# Fitting an antibody to the sheet of a VOC family protein

The site on this VOC family protein posed a problem of mixed chemistry. Its β-strands and neighbouring loops offered aromatic and aliphatic side chains interspersed with polar and charged groups, so a binder had to cover greasy surface without stranding hydrogen-bonding partners.

Target sequence: MNLGAFCLSLAVKDIAASRAFYEKLGFEVTGGNQDHNWLVLRNGGHTIGLFQGMFERNMLTFNPGWNQQAEEVNPFTDVREIQRELKASGVELTKEADPATTGPEHITLVDPDGNPVLIDQHR

Starting antibody Fv: VH: QVQLQQWGAGLLKPSETLSLTCAVYGGSFLLLTWSWIRQPPGKGLEWIGEIFNAENTDYNPSLKSRVTMSVDTSKNQFSLKVSSVTAADTAVYFCARTYVFMPGSLVWGKGTTVTVSS VL: QSVLTQPPSASGTPGQRVSISCSGSSSNIGIYAVWWYQQLPGTAPKLLIFDTNQRPSGVPDRFSGSKSGTSASLAISGLRSEDEADYYCAAFDESLSRHVFGTGTKVTVL

All structures, and all judgements of whether a mutation strengthened, weakened or preserved binding, were computed rather than measured. Numbering is sequential along each chain and follows no antibody scheme. Each round was compared with the parent sequence, the best design up to that point.

## Round 1: heavy-chain Asp58 to Tyr and Phe101 to Ile

This pair was predicted to destabilize the complex. Phe101, in CDR-H3, had lain across target Cys7, Val40, Thr47, Gly49, Phe51 and Thr61. Of these, Ile kept only Cys7, although its backbone bonded to target Arg42. In CDR-H2, Tyr58 still bonded to target His36 but lacked the aspartate's hydrogen bond to Asn33. A branched side chain probably covered the sheet less well than a flat ring, but either mutation could have contributed.

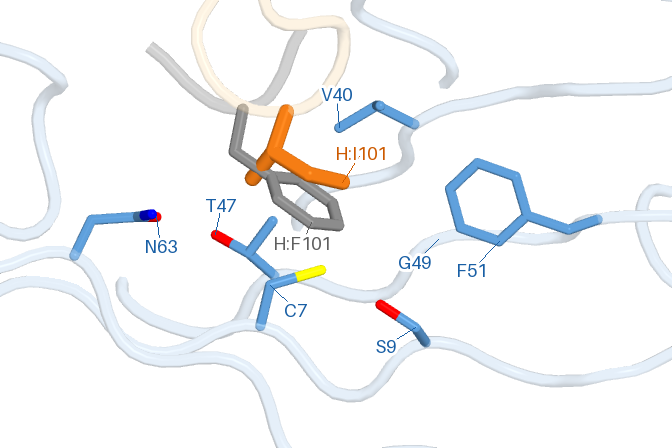
Heavy-chain Phe101 to Ile, with the old side chain gray, the new one orange, and target residues including Cys7, Val40 and Phe51 blue. These views use one predicted model apiece and draw its polar contacts as dashes; a bond that most other predictions lack is treated as absent in the text.

## Round 2: heavy-chain Phe52 to Leu

The mutation was predicted to be neutral and was not kept. Leu touched the same target residues as the CDR-H2 ring it replaced: Trp38, Phe51 and Met54. This patch apparently accepted hydrophobic bulk without requiring aromaticity.

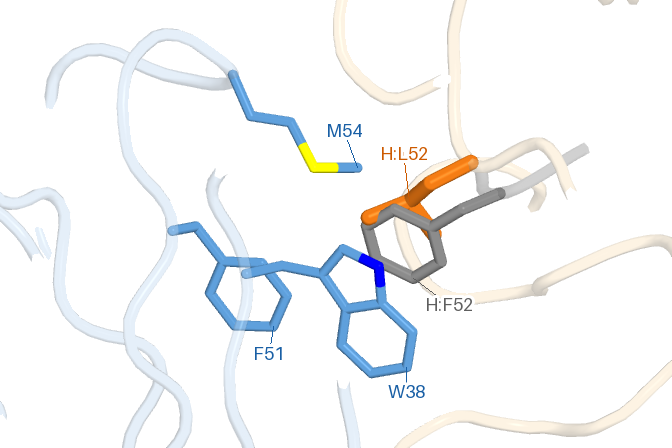
Heavy-chain Phe52 to Leu beside target Trp38, Phe51 and Met54.

## Round 3: light-chain Tyr32 to Val and Phe92 to Gln

Computed binding went up, and both mutations entered the parent sequence. Val32, in CDR-L1, retained contact with target Val29, while Gln92, in CDR-L3, only grazed Gly32 and Asn33 of the target, where Phe had rested against Asn33. Light-chain Ala33 gained a backbone-to-backbone hydrogen bond with target Val29, though heavy-chain Gly27 lost one with target Pro104. Smaller side chains may have let the light chain settle closer to the strand.

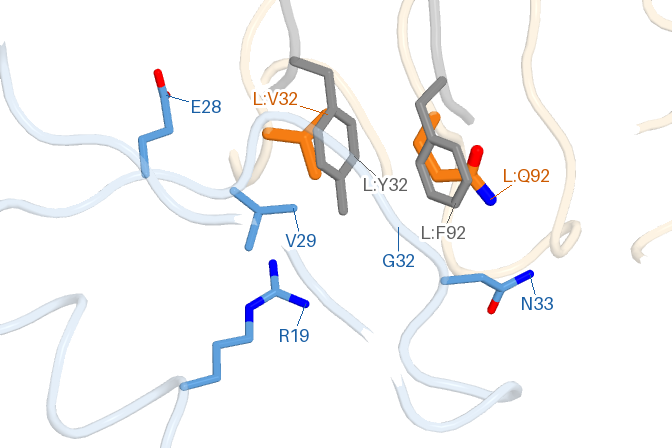
Light-chain Tyr32 to Val and Phe92 to Gln near target Val29, Gly32 and Asn33.

## Round 4: heavy-chain Phe52 to Leu, Asp58 to Ser and Phe101 to Tyr

The calculation disfavored this combination. Local contacts did not explain why: Leu52 kept its partners, Ser58 bonded to target Asn33 and His36, and Tyr101 added hydrogen bonds to target Ser9 and the Gly49 backbone. Packing lost elsewhere may have mattered, including that of heavy-chain Val100 with target Val40 and light-chain Val32 with target Val29.

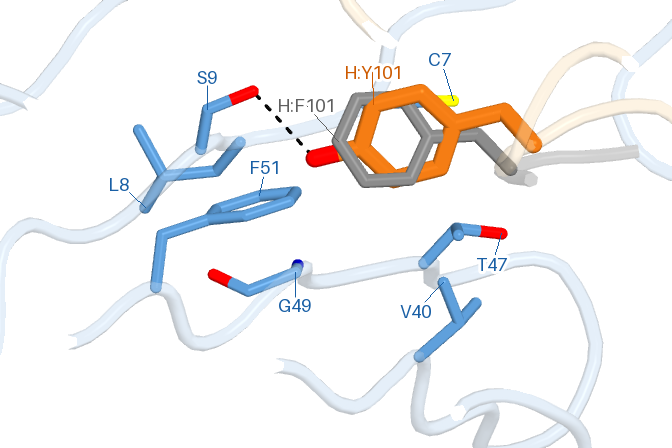
Heavy-chain Phe101 to Tyr among target Cys7, Ser9, Gly49 and Phe51.

## Round 5: heavy-chain Gly104 to Ser

This mutation was predicted to stabilize the complex and was carried forward. The CDR-H3 glycine had made no lasting contact, whereas Ser hydrogen-bonded to the backbone of target Ala70. Light-chain Trp35 also gained a bond to the backbone of target Thr30. A small hydroxyl group seemed well suited to reaching the target's main chain without crowding it.

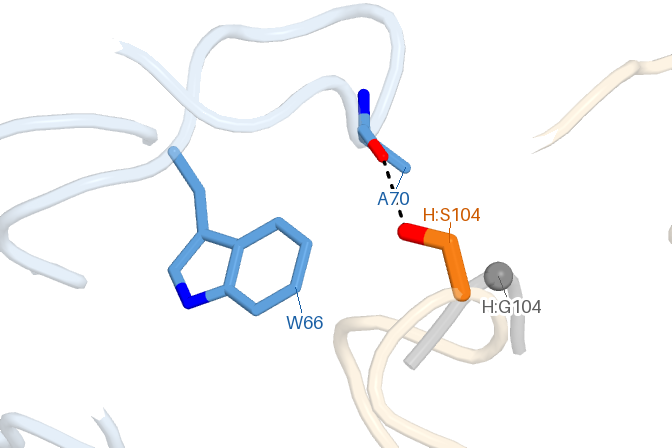
Heavy-chain Gly104 to Ser next to target Trp66 and Ala70.

## Round 6: heavy-chain Leu31 to Phe and Asn53 to Gly, light-chain Val32 to Ile

Together these were computed to be unfavorable. Phe31, in CDR-H1, kept target Phe51 and Phe55 and also reached Met59 and Leu118, but heavy-chain Leu30 lost its hold on Leu118. Gly53 gave up a marginal contact with target Phe55, and Ile32 merely brushed target Val29. Extra flexibility from glycine or a poorer light-chain fit could have outweighed the new packing.

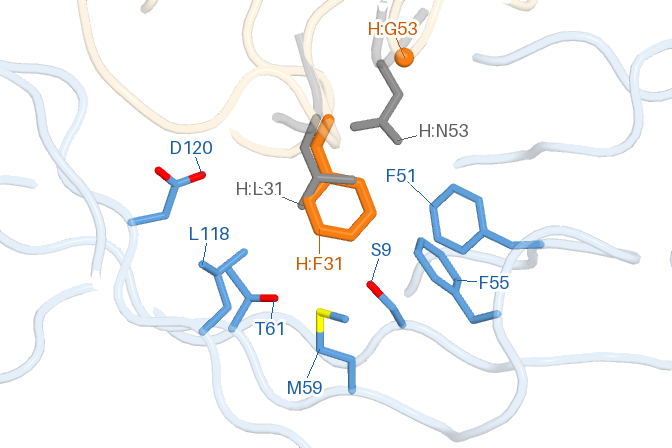
Heavy-chain Leu31 to Phe and Asn53 to Gly with target Phe51, Phe55, Met59 and Leu118.

## Round 7: heavy-chain Phe101 to Tyr

Computed binding was essentially unchanged, and the parent sequence stood. Tyr preserved the ring's packing and added a hydrogen bond to target Ser9, which perhaps only repaid the cost of desolvating the hydroxyl. With Tyr101 and Leu52 each neutral alone, Ser58 became the likeliest liability in round 4, although the backgrounds differed.

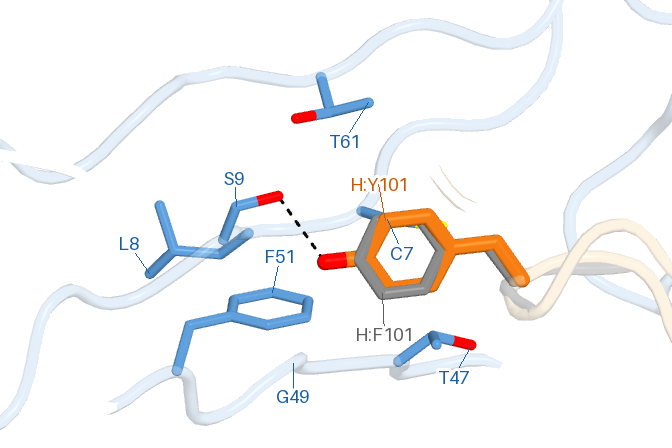
Heavy-chain Phe101 to Tyr with target Cys7, Ser9, Phe51 and Thr61.

## Round 8: heavy-chain Leu31 to Pro and Thr57 to Asn

The pair was predicted to be strongly deleterious. Leu31 had rested on target Phe51 and Phe55, and the backbone of Thr57, in CDR-H2, had bonded to target His36. The mutant could not be placed reliably on the target, leaving its contacts unknown. Proline restricts the backbone and lacks an amide hydrogen, so distortion of CDR-H1 was one possibility.

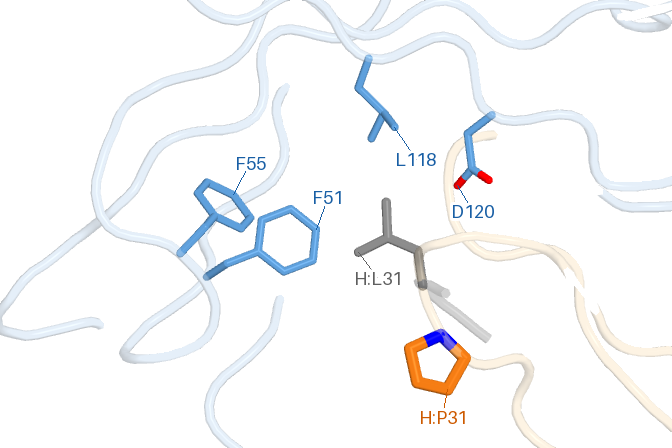
Heavy-chain Leu31 to Pro with target Phe51, Phe55 and Leu118.

## Round 9: heavy-chain Leu30 to Tyr, Phe52 to Leu and Phe101 to Ile

Computed binding went down sharply. Tyr30, in CDR-H1, still met target Leu118, but Ile101 held only target Cys7 and Thr61, and neither it nor Leu52 reached target Phe51. As in round 1, removing the ring at 101 accompanied a predicted loss, suggesting that broad coverage of the sheet mattered.

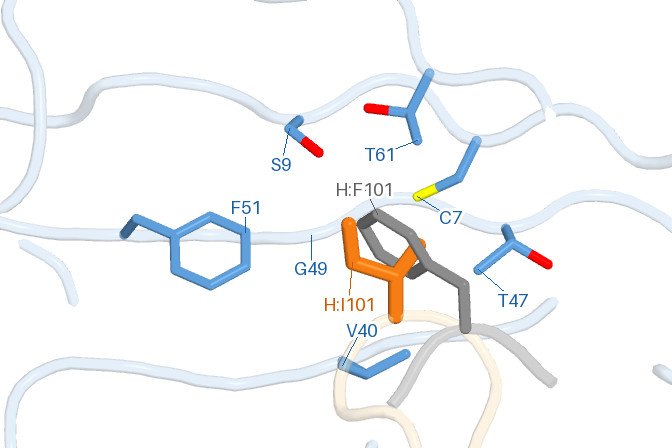
Heavy-chain Phe101 to Ile with target Cys7, Val40, Phe51 and Thr61.

## Round 10: light-chain Val32 to Tyr

This reversion was disfavored by the calculation. Both residues touched target Val29, but with Tyr, hydrogen bonds disappeared between light-chain Trp35 and target Thr30, light-chain Ser97 and target Asn33, and heavy-chain Asp58 and target His36. The larger ring probably shifted the antibody's seating, and a new bond from light-chain Gln92 to target Gly32 apparently did not compensate.

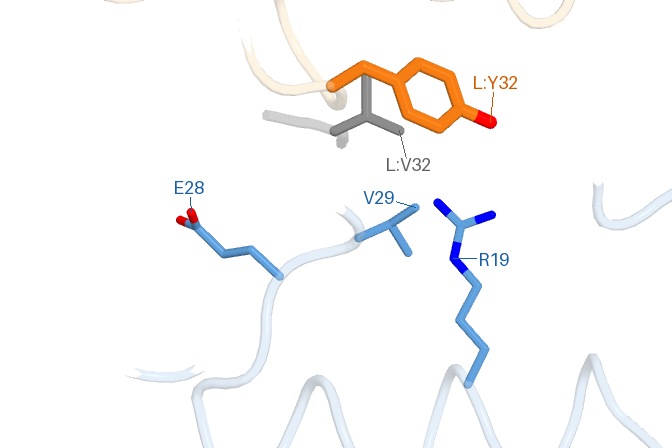
Light-chain Val32 to Tyr near target Arg19, Glu28 and Val29.

## Round 11: heavy-chain Phe52 to Leu and Tyr99 to His

These mutations were predicted to destabilize the complex. Tyr99, in CDR-H3, had hydrogen-bonded to target Asn63 and lain against Asn63, Asp120 and His122. The shorter His reached only His122, while Leu52 lost target Phe51. Since Leu52 alone had been neutral, His99 was the likelier cause.

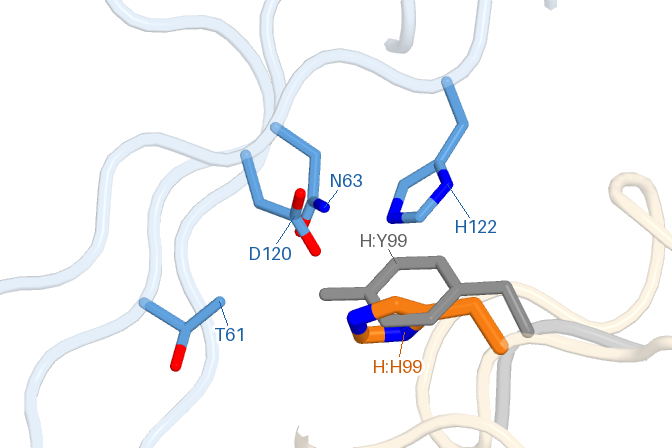
Heavy-chain Tyr99 to His beside target Asn63, Asp120 and His122.

## Round 12: heavy-chain Phe52 to Leu

In the updated parent sequence, this mutation was again predicted to be neutral and was not adopted. Leu kept target Trp38 and Met54 but not Phe51. That contact therefore looked dispensable, strengthening the case against His99.

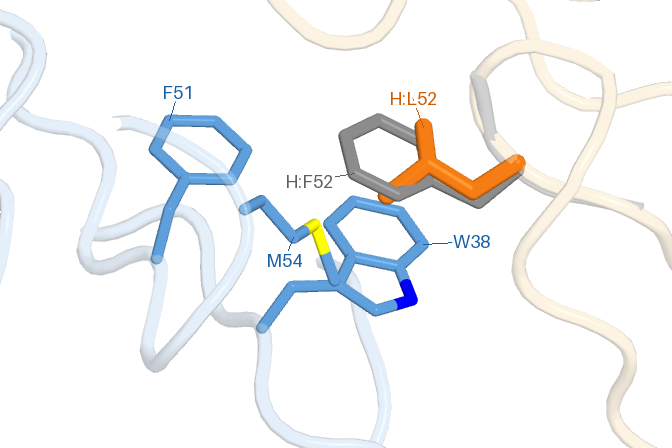
Heavy-chain Phe52 to Leu with target Trp38, Phe51 and Met54.

## Round 13: heavy-chain Thr33 to Val and Phe52 to Val, light-chain Ala33 to Tyr

The set was computed to be unfavorable. Val33, in CDR-H1, stayed against target Trp38, and Val52 kept the partners Leu had in round 12. Light-chain Tyr33 bonded to target Glu28 but lost the alanine's backbone pairing with Val29. Bulk may again have disturbed CDR-L1, though neither valine could be ruled out.

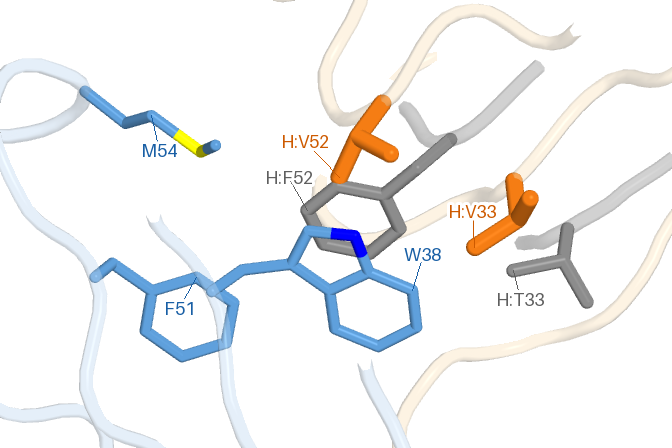
Heavy-chain Phe52 to Val and Thr33 to Val near target Trp38, Phe51 and Met54.

## Round 14: heavy-chain Leu31 to Phe and Phe101 to Tyr, light-chain Arg98 to Met

This combination was predicted to be beneficial and was kept. Phe31 added target Met59 and Leu118 to the leucine's partners, and Tyr101 added its bond to target Ser9. Neither Arg98 nor Met98, in CDR-L3, touched the target consistently. Wider hydrophobic coverage was a plausible explanation, but Phe31 had also appeared in the disfavored round 6, and removing a positive charge could have acted indirectly. No single mutation could be credited.

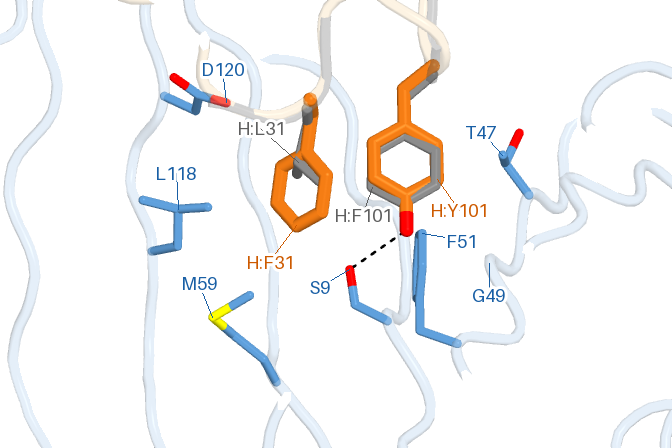
Heavy-chain Phe101 to Tyr and Leu31 to Phe with target Ser9, Phe51, Phe55, Met59 and Leu118.

## The resulting design

Round 14 gave the best design, strongly favored by the calculation over the start. It carried heavy-chain Leu31 to Phe, Phe101 to Tyr and Gly104 to Ser, with light-chain Tyr32 to Val, Phe92 to Gln and Arg98 to Met. Its interface was modelled with confidence.

Final sequence: VH: QVQLQQWGAGLLKPSETLSLTCAVYGGSFLFLTWSWIRQPPGKGLEWIGEIFNAENTDYNPSLKSRVTMSVDTSKNQFSLKVSSVTAADTAVYFCARTYVYMPSSLVWGKGTTVTVSS VL: QSVLTQPPSASGTPGQRVSISCSGSSSNIGIVAVWWYQQLPGTAPKLLIFDTNQRPSGVPDRFSGSKSGTSASLAISGLRSEDEADYYCAAQDESLSMHVFGTGTKVTVL

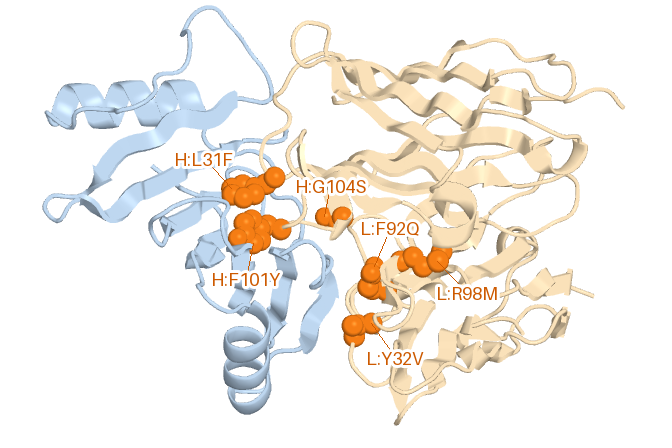
The final complex, with the target pale blue, the antibody pale orange and side chains that differ from the start as orange spheres.

## What the predictions favored

On the heavy chain, the predictions favored an aromatic ring, Phe or Tyr, at 101 across the target's sheet, Tyr at 99 reaching target Asn63 and Asp120, and Ser at 104 bonding to the target backbone. Hydrophobic residues suited the patch around target Phe51: Phe or Leu at heavy-chain 52, and Leu or, in the best combination, Phe at 31. On the light chain, Val was preferred to Tyr at 32, next to a small Ala33 whose backbone paired with target Val29.

The clearest thing to avoid was Tyr at light-chain 32. Heavy-chain Ile101, Pro31, His99 and replacements of Asp58, along with light-chain Tyr33, also looked risky, though they were tested only in combinations. An added hydrogen bond did not by itself guarantee stronger predicted binding.